The target is primosomal replication protein N from Niveibacterium.

Target sequence: MPALEFSLEHVSRQVEAGIEREVRCEVSALALGDAALAGQAYRPGDSVTLTGFLAARSARHKGLVMHVNTIEKLEGN

Starting binder sequence: SNSTLEPAAKIKETDDYIAFLYRLTDEDEEIPQYFLGVKDKKTGLFRGFQPVLASSVEEAKEKASRMNVDNFSFRIR

This is the structural model for those sequences.
């Protein structure tokens, strides 16, 4: 079964102590099967949307993992 | 070390989606991380999430209730 593992970055603007700040979050993504095949066409710097489910990573790796069901490239960066 | 992801609160529900606040706890860290995730009601899959910068669940809930849930995109790294 094809498998693709990659990193995603999300940036948002949030208010902390009355000051708006840029918040960056890096999340691991794991795609299997058809989603992995679709994702092989994408490159660092591409903007994408995804569907799937969230899980905590295994004991060895901290953080959040997105298990990808679908992935689609956005035209606008 | 282990990470645990668990729902902390339902923030908002419409006919189309449910927005949940999630708490990510890591054994090695004193302060949990919070994420606002949006689940599509038709598919049952998450269609986006973003970090919520907060030091308590009460603060995270307040911030999450005001966050824009329509702009979930990621950049591949």
């Amino acid at each position: 079964m094809p498998a693709l593992e990659f990193s995603l970055e999300h940036v948002s603007r949030q208010v902390e102590a009355g000051i708006e700040r840029e918040v960056r979050c890096e999340v691991s993504a794991l795609a299997l099967g058809d989603a992995a095949l679709a994702g092989q066409a994408y490159r660092p710097g591409d903007s994408v949307t995804l569907t799937g489910f969230l899980a905590a990573r295994s004991a060895r790796h901290k953080g959040l993992v997105m298990h990808v069901n679908t992935i689609e490239k956005l035209e606008g960066n | 070390s282990n990470s645990t992801l668990e729902p902390a609160a339902k923030i908002k529900e419409t006919d189309d989606y449910i927005a949940f606040l999630y708490r990510l706890t890591d054994e090695d860290e004193e302060i949990p991380q919070y994420f606002l995730g949006v689940k599509d009601k038709k598919t049952g899959l998450f269609r986006g999430f973003q970090p919520v910068l907060a030091s308590s669940v009460e603060e995270a809930k307040e911030k999450a209730s005001r966050m824009n849930v329509d702009n979930f995109s990621f950049r591949i790294r």

All complexes described here are computer models, and every binding outcome is a prediction drawn from them, not a measurement.

## Mutant 1: L53R

With L53R, predicted binding is unchanged from the starting design, our first reference. In a binder loop, Leu53 lies against the target's Val23 and hydrogen-bonds through its backbone to the target's Gln14. Arginine keeps neither interaction, which suggests that they contribute little. The reference stays.

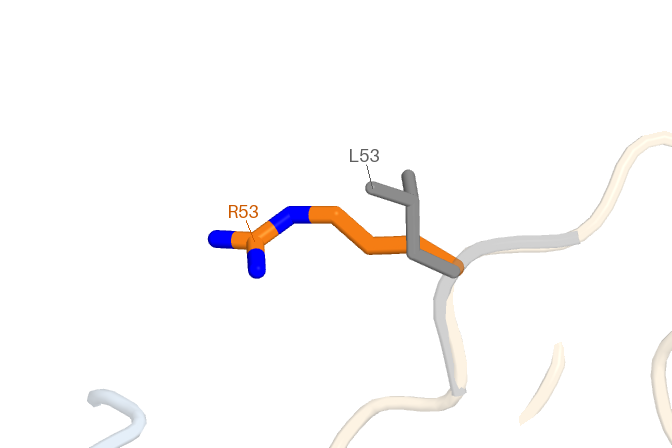
L53R with the old binder laid onto the new pose, the old side chain gray and the new one orange; target residues, blue in these close-ups, are too distant to appear here. These views use one predicted model apiece and draw its polar contacts as dashes; a bond that most other predictions lack is treated as absent in the text.

## Mutant 2: D28E

D28E performs about as well as the reference in silico. The binder's loop residue Asp28 forms a salt bridge with the target's Lys62. The longer glutamate makes no lasting contact, but its neighbor Glu29 takes over the bridge, plausibly making up for the loss. The mutation is not kept.

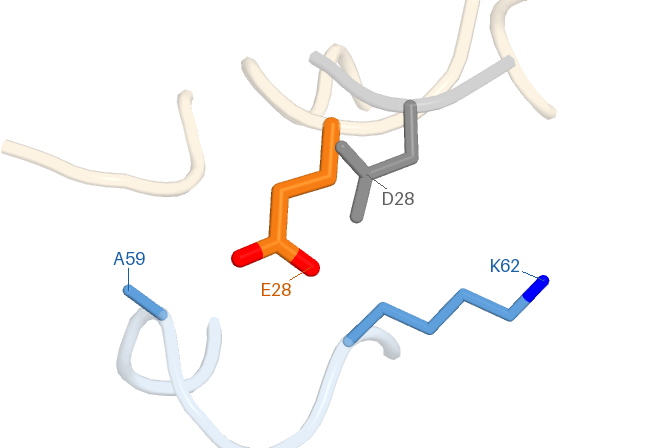
D28E, shown with target residues Ala59 and Lys62.

## Mutant 3: D26E

D26E also leaves predicted affinity about where it was. Asp26, on the binder's second strand, rests against the target's Lys62. Glutamate preserves this contact and adds a hydrogen bond to the backbone of the target's Gly63. Such a bond may gain little on a loop where water competes for it. The starting design remains the reference.

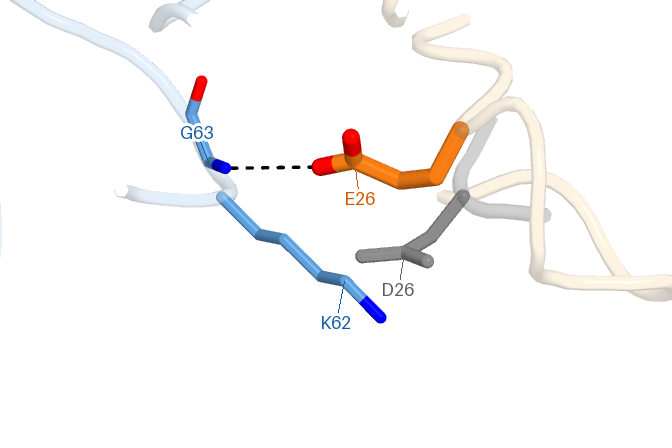
D26E, shown with target residues Lys62 and Gly63.

## Mutant 4: S73T and F74Y

The double mutant S73T and F74Y is expected to be a stronger binder. Both positions lie on the binder's fifth strand. Phe74 sits against the target's Leu8, His10 and Leu50 and forms a backbone hydrogen bond with its Val48. Tyrosine keeps all of this and also reaches the target's Val27. Ser73 only grazes the target, whereas threonine, a good strand former, settles against the target's Leu74.

Elsewhere, the binder's Ile76 and Arg77 gain contact with the target's Leu8, and its Gln50 hydrogen-bonds to His10. A better-seated strand could explain the gain, though neither mutation can be credited alone. This mutant becomes the reference.

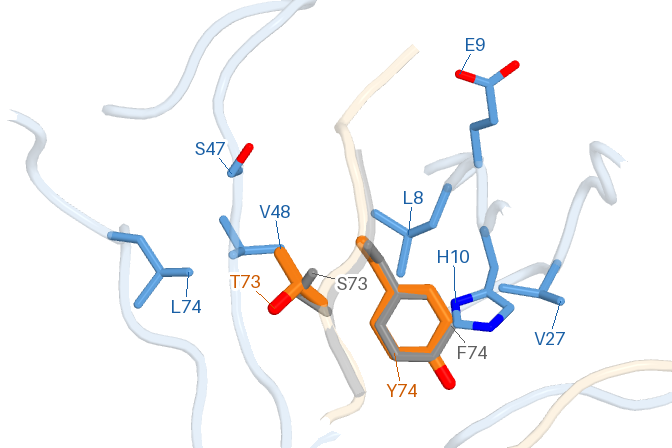
F74Y and S73T, shown with target residues Leu8, Glu9, His10, Val27, Ser47, Val48 and Leu74.

## Mutant 5: Y74H

Predicted binding is weaker with Y74H. Histidine retains the backbone bond to the target's Val48 and still touches Leu8 and His10, but loses Val27 and Leu50. The binder's Ile76 and Arg77 also part from the target's Leu8. A polar imidazole may be a poor match for this largely hydrophobic patch, so Tyr74 stays.

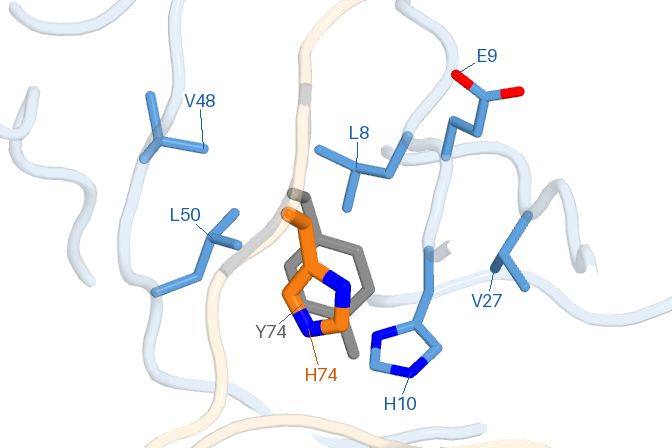
Y74H, shown with target residues Leu8, Glu9, His10, Val27, Val48 and Leu50.

## Mutant 6: L53V and Y74K

Together, L53V and Y74K underperform in silico. Binder position 53 has no persistent target contact in either the reference or the mutant. Lys74 keeps most of the tyrosine's partners and hydrogen-bonds to the target's His10, but no longer reaches Val27. Placing a charge beside the target's leucines is a plausible cost, although an effect of Val53 cannot be excluded. Both mutations are dropped.

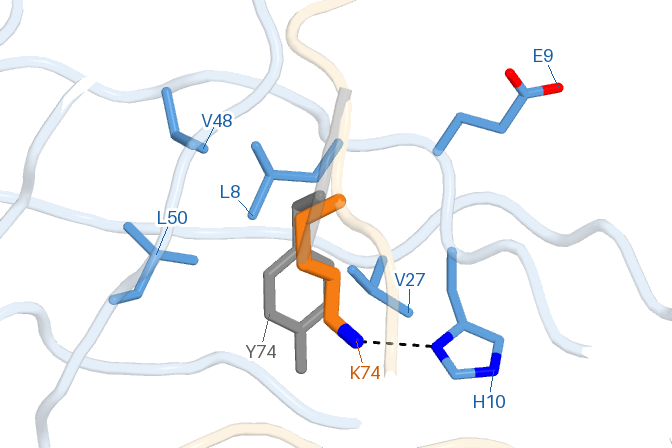
Y74K, shown with target residues Leu8, Glu9, His10, Val27, Val48 and Leu50.

## Mutant 7: F49P

Predicted affinity increases with F49P. From a binder loop, Phe49 contacts a hydrophobic cluster on the target's strands: Val27, Leu54, Leu64 and Met66. Proline gives up Met66 but holds the others, while the binder's Leu5 gains contact with the target's Leu54, Ala55 and Ala56.

The compact, nonpolar ring may stiffen the loop and let nearby parts of the binder sit closer. The benefit comes despite losses elsewhere, including the salt bridge from the binder's Asp26 to the target's Lys62. This mutant is the new reference.

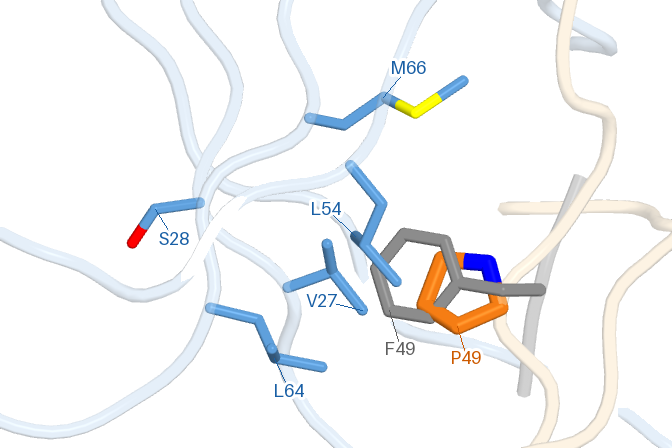
F49P, shown with target residues Val27, Ser28, Leu54, Leu64 and Met66.

## Mutant 8: Y74A

Y74A leaves predicted binding essentially unchanged. Alanine loses the target's Glu9 and Leu50 but keeps Leu8, His10 and the backbone bond to Val48, and the binder's Pro49 picks up contacts with His10. A large ring at position 74 thus seems dispensable, at least once Pro49 is present. The trouble with histidine and lysine may have had more to do with polarity than with lost contacts. The reference retains Tyr74.

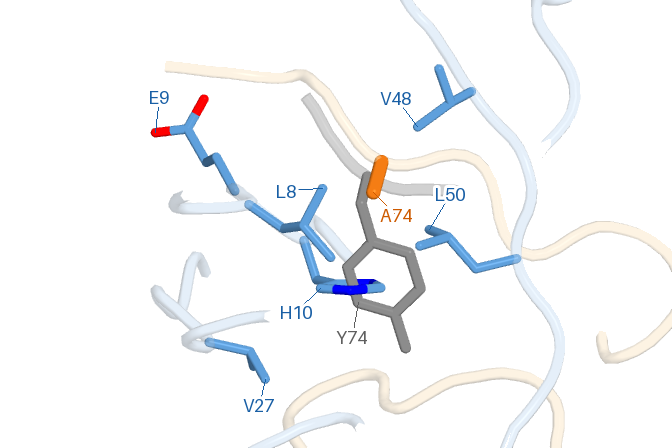
Y74A, shown with target residues Leu8, Glu9, His10, Val27, Val48 and Leu50.

## Mutant 9: F72V

F72V is expected to be a weaker binder. Phe72, in the loop before the binder's fifth strand, only brushes the target's Val48 and Thr49, while valine makes contact with its His10. Other binder residues lose partners, however: Phe46 leaves Met66, Pro49 leaves Val27 and Pro51 leaves His10. The phenyl ring may help position the surrounding loops, and it is retained.

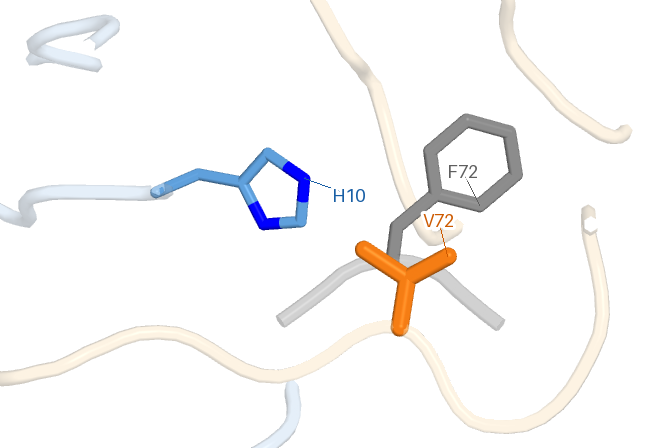
F72V, shown with target residue His10.

## Mutant 10: L5F and D28E

Combining L5F with D28E reduces predicted binding. Leu5, on the binder's first strand, fits against the target's Leu54, Ala55, Ala56 and Leu64, and the bulkier phenylalanine loses Ala55. Glu28 again gives up the salt bridge to the target's Lys62, this time with no new bridge to replace it. D28E alone was neutral, which casts suspicion on Phe5, but that was in an earlier design. Neither mutation is carried forward.

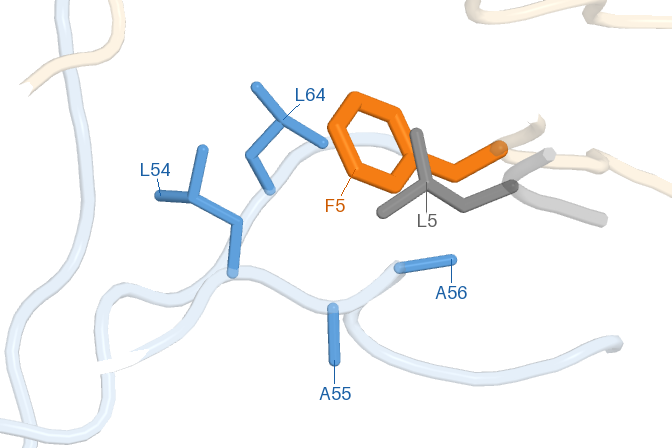
L5F, shown with target residues Leu54, Ala55, Ala56 and Leu64.

## Mutant 11: L24A and M67F

Predicted affinity decreases sharply with L24A and M67F. Leu24, on the binder's second strand, covers the target's Gly63 and Leu64, and alanine is too short to reach them. Binder loop position 67 merely skims the target's Gln14 with either side chain. Lost hydrophobic contact at position 24 is the more visible explanation, though Phe67 could also disturb the binder's fold. The reference stands.

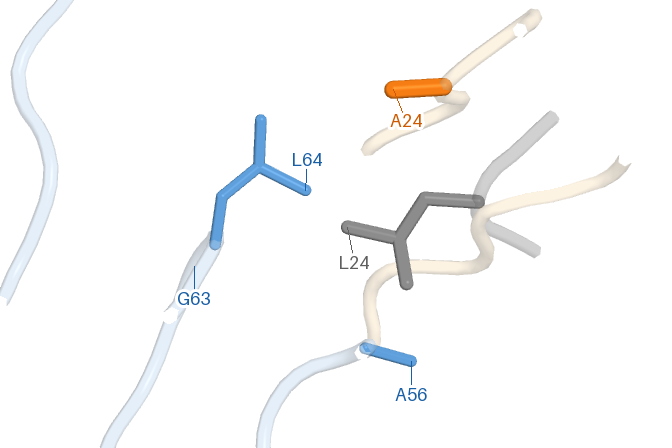
L24A, shown with target residues Ala56, Gly63 and Leu64.

## Mutant 12: N2M and L45H

The mutant carrying N2M and L45H underperforms the reference in silico. Binder position 2 stays clear of the target before and after. Leu45, on the fourth strand, lies across the target's Thr51, Gly52 and Asn69, and histidine trades these contacts for a hydrogen bond to Asn69. That bond may not repay the lost nonpolar coverage, although the two mutations are not tested separately. Both are discarded.

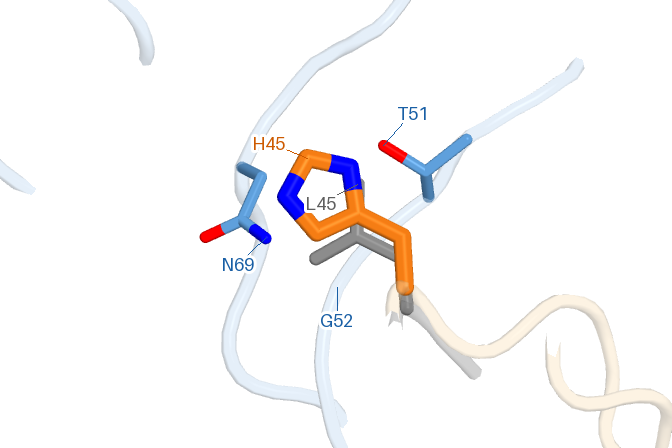
L45H, shown with target residues Thr51, Gly52 and Asn69.

## Mutant 13: L24Q and P49G

With L24Q and P49G, predicted binding is much weaker. In the reference, the binder's Leu24 meets the target's Gly63 and Leu64, and Pro49 meets Val27, Leu54 and Leu64. The mutant cannot be placed reliably on the target, so its contacts are unknown. Glutamine adds polarity, while glycine removes a side chain and loosens the loop, and either could undermine the hold on this hydrophobic surface. The reference is kept.

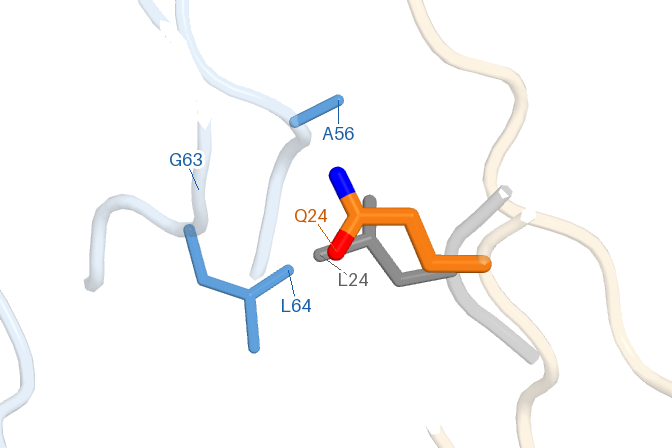
L24Q, with the mutant laid onto the earlier design's pose, shown with target residues Ala56, Gly63 and Leu64.

## Mutant 14: S3D and F35W

Predicted affinity decreases with S3D and F35W. On the binder's first strand, Ser3 hardly meets the target, whereas aspartate contacts the target's Lys62 and hydrogen-bonds to the Gly63 backbone. On the third strand, Phe35 touches the target's Leu64, and tryptophan adds Cys25 and Val27. Although the binder's Phe46 loses the target's Met66, the mostly added contacts do not explain the decline. Neither mutation is adopted.

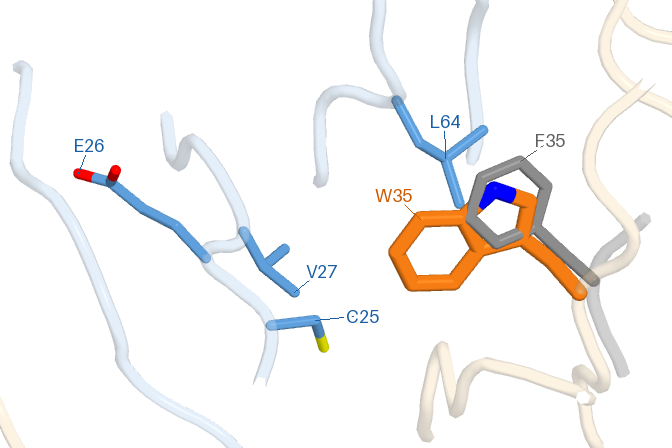
F35W, shown with target residues Cys25, Glu26, Val27 and Leu64.

## Mutant 15: Q50A

Q50A is expected to be a much stronger binder. Glutamine and alanine at this binder loop position both touch the target's His10, so the visible differences lie elsewhere. The binder's Phe46 gains a backbone hydrogen bond with the target's Leu50, Tyr22 reaches Leu54, and Met67 meets Gln14. Meanwhile, the binder's Leu24 loses Leu64, and Leu45 loses Thr51 and Asn69.

Removing a long polar side chain may let the binder settle into a better strand pairing. This mutant becomes the reference.

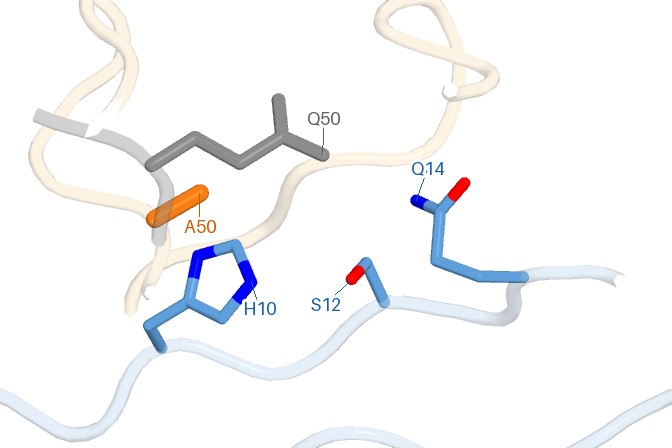
Q50A, shown with target residues His10, Ser12 and Gln14.

## Mutant 16: Y22F

Y22F greatly reduces predicted binding. On the binder's second strand, both rings contact the target's Leu54, and only the hydroxyl is removed. Yet the binder's Phe46 loses its backbone bond to the target's Leu50 and its contact with Met66, and Asn68 loses its bond to the target's Gln14. The binder's Leu45 returns to Thr51 and Asn69. The hydroxyl may support the arrangement reached with Q50A, though the contacts do not show how. Tyr22 stays.

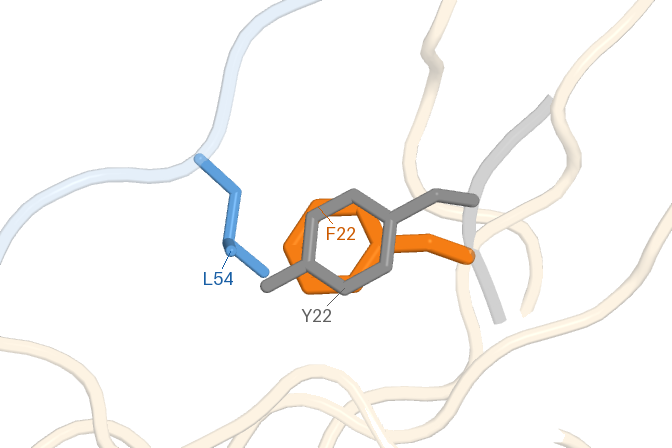
Y22F, shown with target residue Leu54.

## The final design

The best design is mutant 15, which carries F49P, Q50A, S73T and F74Y. Its interface is modeled with confidence, and its predicted binding is far stronger than that of the starting design.

Final binder sequence: SNSTLEPAAKIKETDDYIAFLYRLTDEDEEIPQYFLGVKDKKTGLFRGPAPVLASSVEEAKEKASRMNVDNFTYRIR

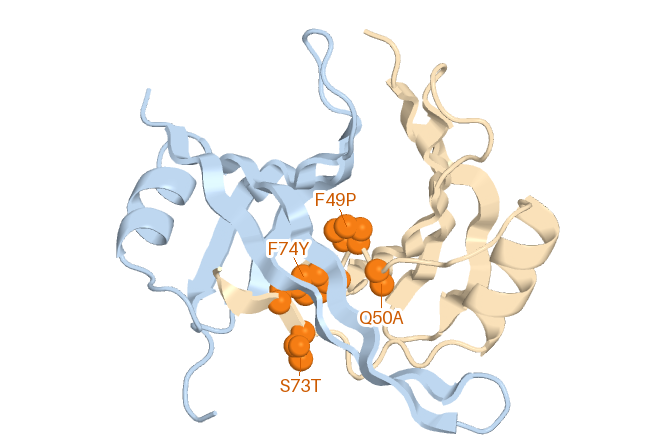
The final complex, with the target pale blue, the binder pale orange and the side chains that differ from the start as orange spheres.

## What this target wants

The predictions favor a binder that pairs backbone to backbone with the target's strands. Binder residues 73 to 77 bond to the target's Ser7, Glu9, Val11, Gly45, Asp46 and Val48, and Phe46 bonds to Leu50. Ile76 adds hydrophobic contact with the target's Phe6, Tyr42 and Val48, and Arg77 forms a salt bridge with its Glu26, though neither binder residue was varied. Position 74 accepts tyrosine, phenylalanine or alanine, while designs with histidine or lysine there fare worse.

The target's Val27, Leu54, Leu64 and Met66 form a hydrophobic surface, met by the binder's Leu5, Tyr22, Phe35, Phe46 and Pro49. The models favor compact loop residues, with proline at 49 and alanine at 50, and the retention of Phe72 and the Tyr22 hydroxyl. Paired mutations suggest, less firmly, keeping leucine at 24 and 45 and avoiding larger side chains at 5 and 35. Lengthening the acidic residues near the target's Lys62 brings no predicted gain, and extra contacts alone are no guide to stronger predicted binding.